Mutating a minibinder against phosphopantetheine adenylyltransferase

The target is phosphopantetheine adenylyltransferase from a Flavobacteriales bacterium.

Target sequence: MKIAVFPGSFDPLTLGHISIIEAGLKLFDKIIIAIGSNEQKKNMFPLSEREKMIQLNFKDNKNISIKSYKGLTVDFCERENAQHIIRGIRNSNDFNYEQSIAFMNYRLNDKIQTCFLPSTQEYAFISSSIVKEILLNKDTIDKLQLKKKLKPFLSRDVLNQII

Starting binder sequence: MTAEEEFLAMLQEKRDFLREQGYDLDDPDIQRITAAAISAFRLSPENQDRFLEAFLNRVIESVPDR

In silico complex, binder last:
Amino acid sequence: MKIAVFPGSFDPLTLGHISIIEAGLKLFDKIIIAIGSNEQKKNMFPLSEREKMIQLNFKDNKNISIKSYKGLTVDFCERENAQHIIRGIRNSNDFNYEQSIAFMNYRLNDKIQTCFLPSTQEYAFISSSIVKEILLNKDTIDKLQLKKKLKPFLSRDVLNQII
Amino acid sequence: MTAEEEFLAMLQEKRDFLREQGYDLDDPDIQRITAAAISAFRLSPENQDRFLEAFLNRVIESVPDR
Repeated sequence: MKIAVFPGSFDPLTLGHISIIEAGLKLFDKIIIAIGSNEQKKNMFPLSEREKMIQLNFKDNKNISIKSYKGLTVDFCERENAQHIIRGIRNSNDFNYEQSIAFMNYRLNDKIQTCFLPSTQEYAFISSSIVKEILLNKDTIDKLQLKKKLKPFLSRDVLNQII
Repeated sequence: MTAEEEFLAMLQEKRDFLREQGYDLDDPDIQRITAAAISAFRLSPENQDRFLEAFLNRVIESVPDR
């Protein structure tokens, strides 16, 4: 059984994240969507709301589990009997950053390898930063316009949760 | 000063910054991340700045401050 961990803040869950999770399900038997929960991080959404976003999009999928964790990602992988980390790569800057993190993680535990999955063209421009910028300016537009601006980035379930 | 000595000095600057932010540098996970950064540097010295950035990222993402 091949188990992979997809770690992230998911703040919020985007169509880019969903696309990478769906691609990972073609390669691995199980995906653990792992929400980092270190308290000093400043997230736009509380942990419980981020968990709910993911649950709404993947409920009843037996090959996905959703867990929060603290500490080193490689230690979480070991506890979950997962030998792989999945990361999405949108561009060359993503790759350079993620490769350095993967090198560090491999030095921390050489039994755990990182697999990079490229974003498809339609999702390569999606980032949680763009979503957050739109949301920080939400009071300058009405709710219909806000939904229209966010729809290219978010699933219907996430949109309904945050608007 | 050798490349490794320079890297270790820059890494110490990042560790001092973390202490000023309230991190306990005796935390076993910070010690593990520190050793991992040094090990990664030795295998790829041309990437030293990337490993300094990765060091900070791993500590901030993984270890609670004091």

Every structure and outcome here is a computer prediction, not a measurement.

Trial 1. Imagine the starting binder, our working design, with asparagine in place of Ile33 and isoleucine in place of Pro64. How would its affinity compare?

Prediction: Far lower, with no reliable binding position. Ile33, in the binder's second helix, rests against the target's Leu72, while Pro64, in its tail, has no lasting contact. Polar asparagine probably suits that hydrophobic spot poorly, though either mutation could be responsible.

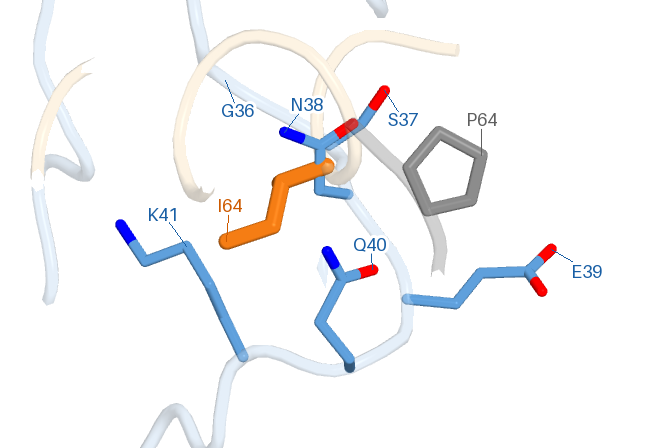
Isoleucine (orange) in place of Pro64 (gray), overlaid on the working design's pose near target residues Asn38, Gln40 and Lys41 (blue). Each close-up shows one of several predicted models, with close polar atoms joined by dashes; the description keeps to bonds found in a majority of the models.

Trial 2. Does arginine in place of the binder's Glu53 improve binding, or is it a liability?

Prediction: It is a serious liability. Glu53, in the third helix, lies against the target's Tyr97, but arginine makes no steady contact. The binder shifts: its Arg58 gains a hydrogen bond to the target's Asn105, while its Asn57 loses one to Tyr97. The longer, oppositely charged side chain seems to unsettle this helix's fit.

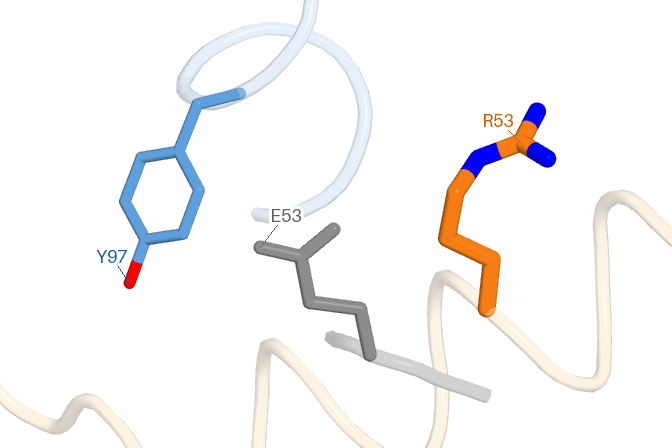
Arginine in place of Glu53, with the target's Tyr97.

Trial 3. If the binder carried glycine in place of Asp29 and lysine in place of Ala36, would binding get stronger?

Prediction: No, it would weaken sharply, leaving the binder's placement uncertain. In the second helix, Asp29 touches the target's Leu72, and Ala36 nestles against its Met104, Arg107 and Leu108. Lysine may crowd that site and repel Arg107, while glycine may loosen the helix.

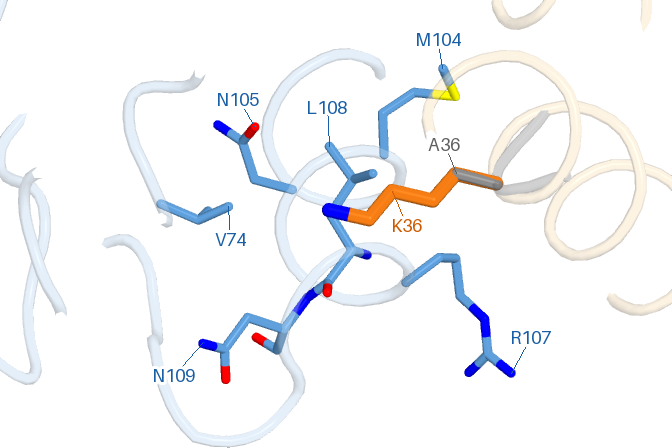
Lysine in place of Ala36, overlaid on the working design's pose near the target's Met104, Arg107 and Leu108.

Trial 4. Do glutamate in place of the binder's Pro64 and proline in place of its Asp65 help or harm binding?

Prediction: They help. Glu64 gives a previously unengaged tail position a salt bridge to the target's Lys70, while Pro65 gives up aspartate's faint contact with the target's Gln40. The charge pairing is the likely benefit, although neither mutation is tested alone. Both enter the working design.

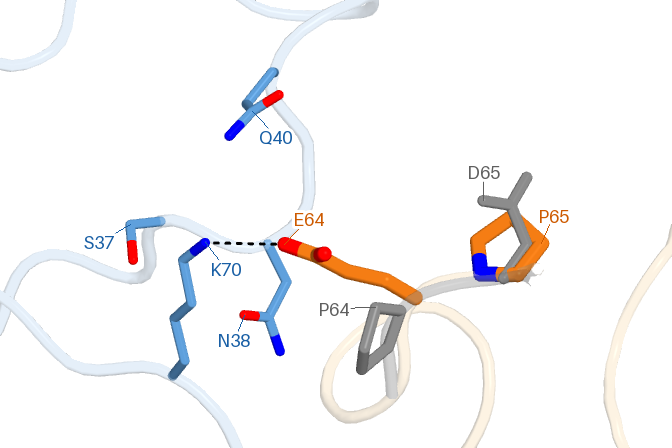
Glutamate in place of Pro64 and proline in place of Asp65, with the target's Gln40 and Lys70.

Trial 5. Suppose the binder had glutamate in place of Asn57 and aspartate in place of Ser62. Would it become a poorer binder?

Prediction: Yes, a poorer one. Glu57 keeps the hydrogen bond to the target's Tyr97 but loses touch with its Ile101. Asp62 stays against the target's Gly71 and Leu72, with a backbone hydrogen bond to Gly71, and the binder's Arg58 leaves the target's Met104. Placing charges beside hydrophobic residues may cost more than it returns.

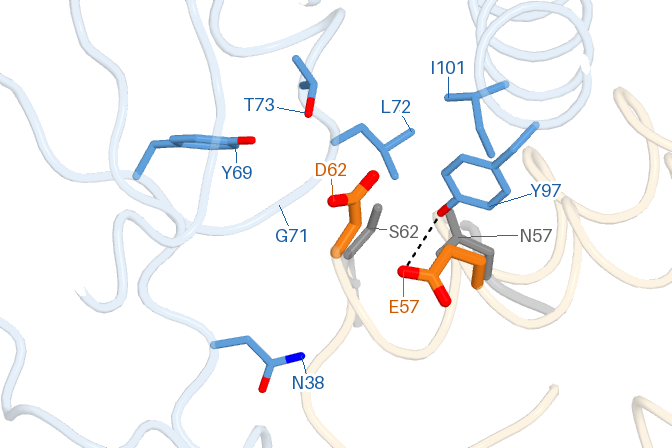
Glutamate in place of Asn57 and aspartate in place of Ser62, with the target's Gly71, Leu72, Tyr97 and Ile101.

Trial 6. Is a variant with serine in place of the binder's Arg32 worth pursuing?

Prediction: No, it binds far worse and finds no dependable position. Arg32, in the second helix, forms a salt bridge with the target's Asp75. Short, neutral serine cannot replace it, which suggests that this charge pair anchors the binder.

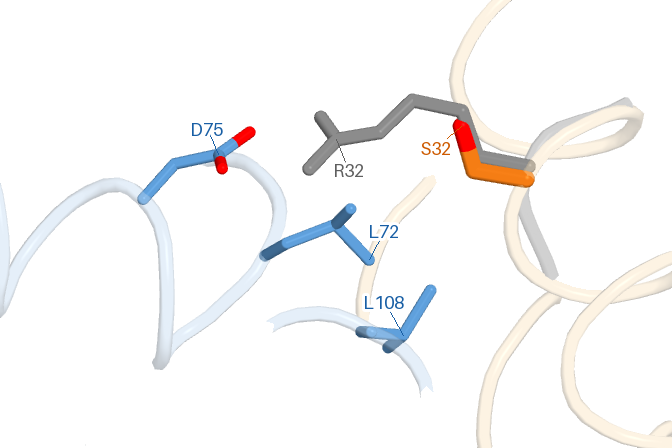
Serine in place of Arg32, with the target's Leu72, Asp75 and Leu108.

Trial 7. Imagine the working design with leucine in place of Ala36. How would its affinity compare?

Prediction: Far lower, with no convincing fit. Alanine sits against the target's Arg107 and Leu108. Leucine is also hydrophobic, so the likely problem is bulk where the helix closely approaches the target.

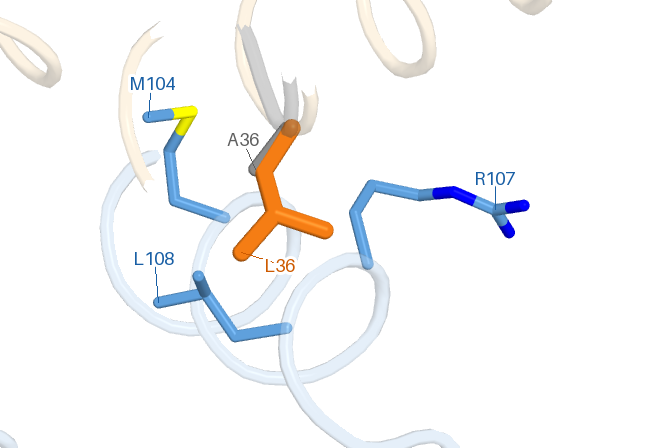
Leucine in place of Ala36, overlaid on the working design's pose near the target's Met104, Arg107 and Leu108.

Trial 8. Does glutamine in place of the binder's Ile60 improve binding, or is it a liability?

Prediction: Neither; it is roughly neutral. Ile60, in the third helix, has no lasting target contact. Gln60 makes a hydrogen bond to the target's Asn38, but through its backbone, which needs no particular side chain. The working design keeps isoleucine.

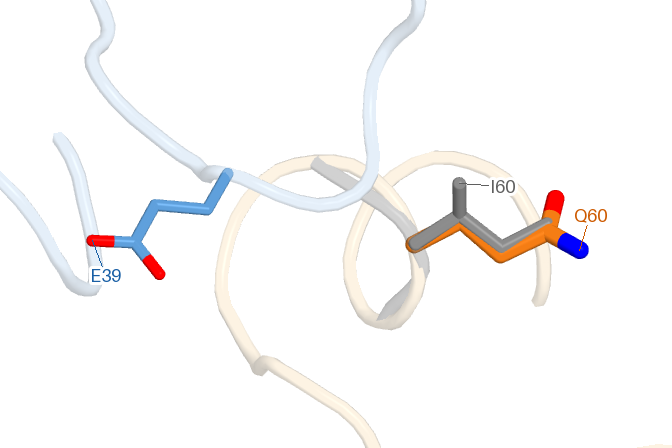
Glutamine in place of Ile60, with the target's Glu39.

Trial 9. If the binder carried proline in place of Ala40 and lysine in place of Glu53, would binding get stronger?

Prediction: No, it would weaken greatly, with no clear docking position. Ala40 grazes the target's Met104 and Arg107, and Glu53 brushes its Tyr97. Proline may distort the second helix, and lysine repeats the charge reversal of trial 2, so both are suspects.

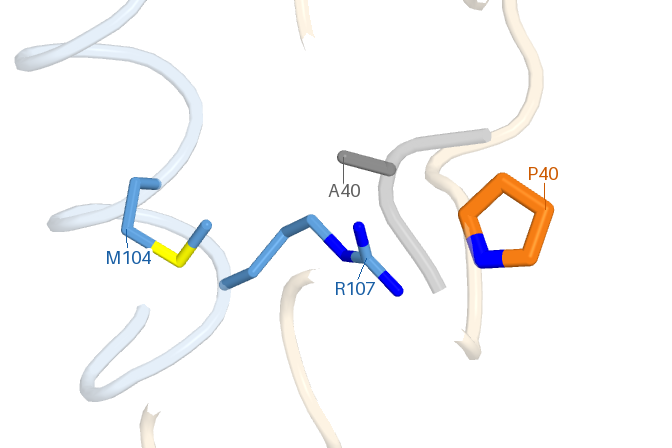
Proline in place of Ala40, with the target's Met104 and Arg107.

Trial 10. Do lysine in place of the binder's Arg32 and tyrosine in place of its Phe55 help or harm binding?

Prediction: They harm it. Lys32 preserves the salt bridge to the target's Asp75 and also touches its Leu72. Tyr55, like phenylalanine, only skims the target's Met104. These contacts do not explain the decline.

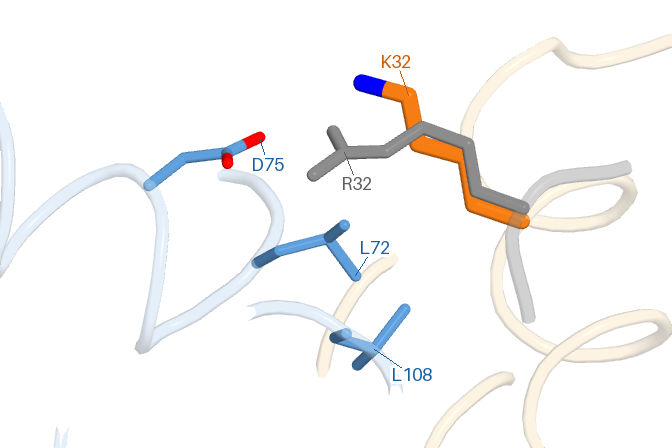
Lysine in place of Arg32, with the target's Leu72, Asp75 and Leu108.

Trial 11. Suppose the binder had glutamate in place of Ala36 and leucine in place of Arg50. Would it become a poorer binder?

Prediction: Yes, a much poorer one, with no trustworthy placement. Leucine cannot make the hydrogen bonds from Arg50, in the third helix, to the target's Gln99, Ser100 and Asn96 backbone. Yet glutamate puts bulk and charge beside the target's Leu108, and trial 7 suggests that bulk there could suffice.

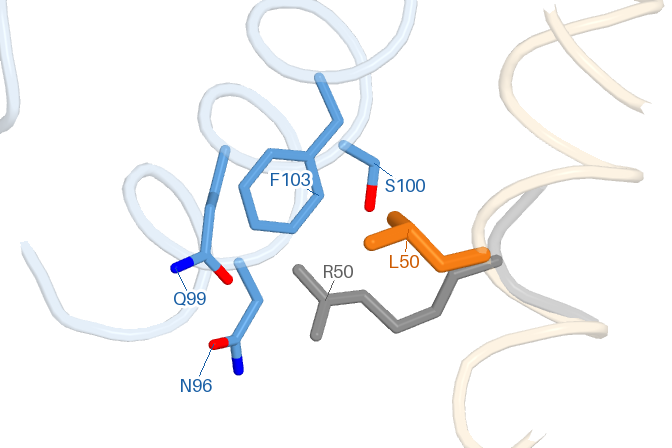
Leucine in place of Arg50, overlaid on the working design's pose near the target's Asn96, Gln99 and Ser100.

Trial 12. Is a binder with glycine in place of Ala36 and arginine in place of Glu61 worth pursuing?

Prediction: No, it binds far worse, and its position is unresolved. Glycine removes the methyl group that meets the target's Arg107 and Leu108. Glu61 has a backbone hydrogen bond to the target's Asn38 and, in the starting design, pairs with its Lys41, which arginine could repel. Either change may matter.

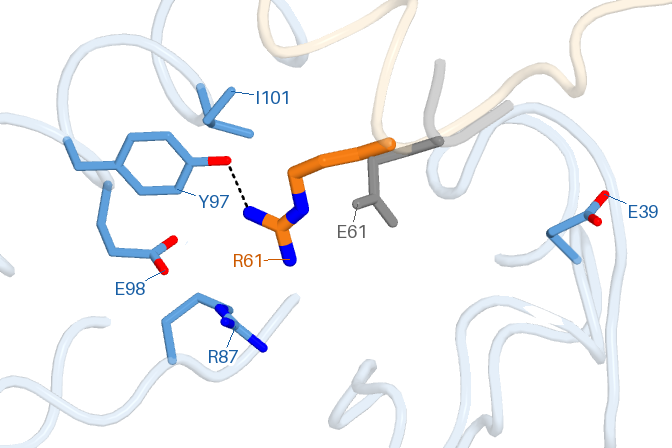
Arginine in place of Glu61, with the target's Glu39, Arg87, Tyr97 and Glu98.

Trial 13. Imagine the working design with glycine in place of Arg50. How would its affinity compare?

Prediction: Higher. Arginine's hydrogen bonds vanish, glycine only grazes the target's Ser100, and the binder's Arg58 leaves the target's Met104. However, the binder's Asn47 now hydrogen-bonds to Ser100, its Phe51 rests on that serine, and its Glu53 settles against the target's Tyr97. Removing a long side chain apparently lets its neighbours fit better. Gly50 joins the working design.

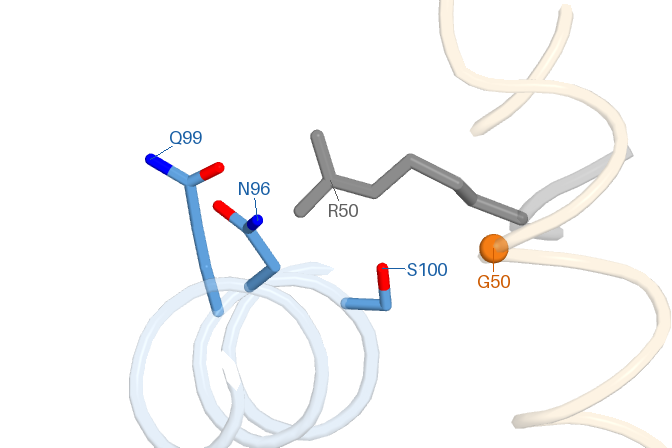
Glycine in place of Arg50, with the target's Asn96, Gln99 and Ser100.

Trial 14. Do tryptophan in place of the binder's Arg32 and lysine in place of its Pro65 improve binding, or are they a liability?

Prediction: They are a major liability, leaving no credible bound arrangement. In the working design, Arg32 touches the target's Leu72 and pairs with its Asp75, while Pro65 now leans on its Gln40. Tryptophan cannot form the salt bridge, the likelier cause given trial 6.

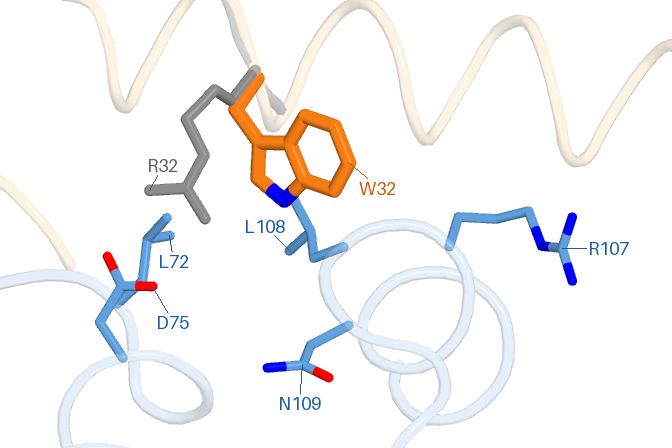
Tryptophan in place of Arg32, overlaid on the working design's pose near the target's Leu72, Asp75 and Leu108.

Trial 15. If the binder carried phenylalanine in place of Asp29 and tyrosine in place of Ala40, would binding get stronger?

Prediction: No, it would weaken severely, with no well-defined position. Asp29 touches the target's Leu72 but lies near the like-charged Asp75, so removing its charge might seem useful. However, a large ring there, or where Ala40 skims the target's Met104 and Arg107, may hold the helix away.

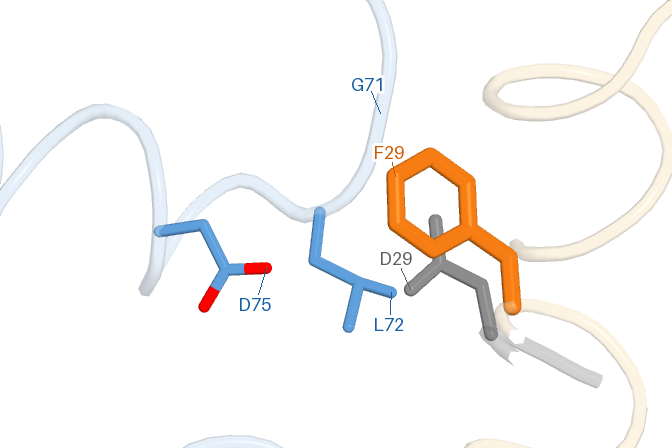
Phenylalanine in place of Asp29, with the target's Gly71, Leu72 and Asp75.

Trial 16. Do leucine in place of the binder's Ile33 and serine in place of its Ala40 help or harm binding?

Prediction: They help. Leu33 keeps the hydrophobic contact with the target's Leu72, and Ser40 lightly touches its Phe103 as well as Met104 and Arg107. The binder's Ala36 and Phe51 gain contact with Met104, and its Ser62 forms a backbone hydrogen bond with the target's Gly71. Contacts from the binder's Asn47, Ala54 and Asn57 to the target's Ser100, Met104 and Ile101, respectively, are lost. These conservative mutations may together seat the helices better, and both are kept.

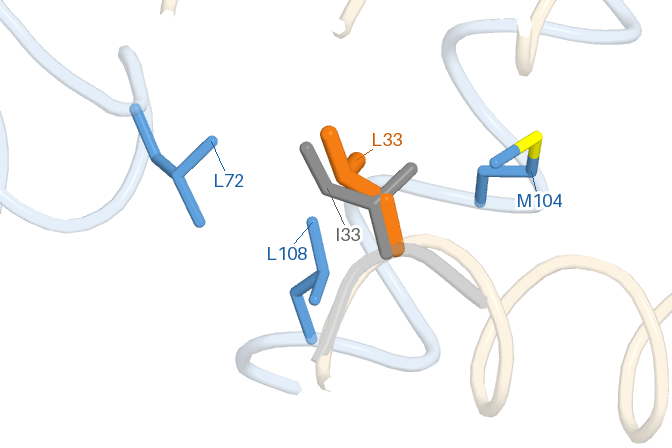
Leucine in place of Ile33, with the target's Leu72, Met104 and Leu108.

The best design overall carries Leu33, Ser40, Gly50, Glu64 and Pro65. Its interface is modelled with confidence, and it is predicted to bind far better than the starting design.

Final binder sequence: MTAEEEFLAMLQEKRDFLREQGYDLDDPDIQRLTAAAISSFRLSPENQDGFLEAFLNRVIESVEPR

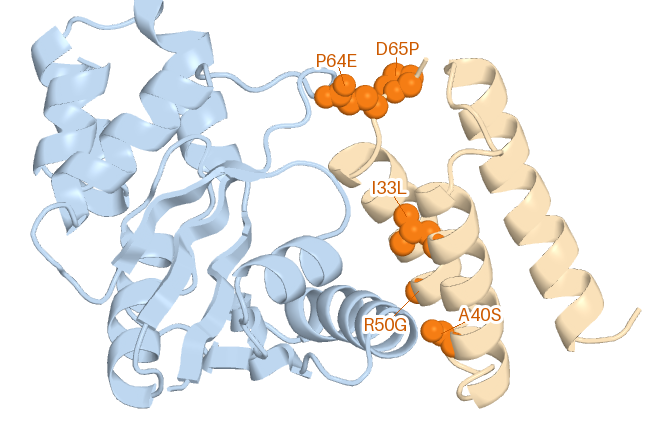
The final complex, with the target pale blue, the binder pale orange and the side chains that differ from the start as orange spheres.

The predictions favor a binder whose second helix offers arginine at position 32 to the target's Asp75, a hydrophobic side chain such as leucine at 33 to its Leu72, and small residues at 36 and 40 to the patch around its Met104, Arg107 and Leu108.

In the third helix, they favor glycine over arginine at 50, with the binder's Phe51 against the target's Ser100, Phe103 and Met104, and the binder's Glu53 and Asn57 against the target's Tyr97. Toward the tail, glutamates at 61 and 64 complement the target's Lys41 and Lys70.

The changes predicted most clearly to harm binding are losing the positive charge at binder position 32, adding bulk at 36 and putting arginine at 53. Paired mutations also counsel caution, less conclusively, about a polar residue at 33, proline or a large ring at 40, and extra negative charge at 57 and 62.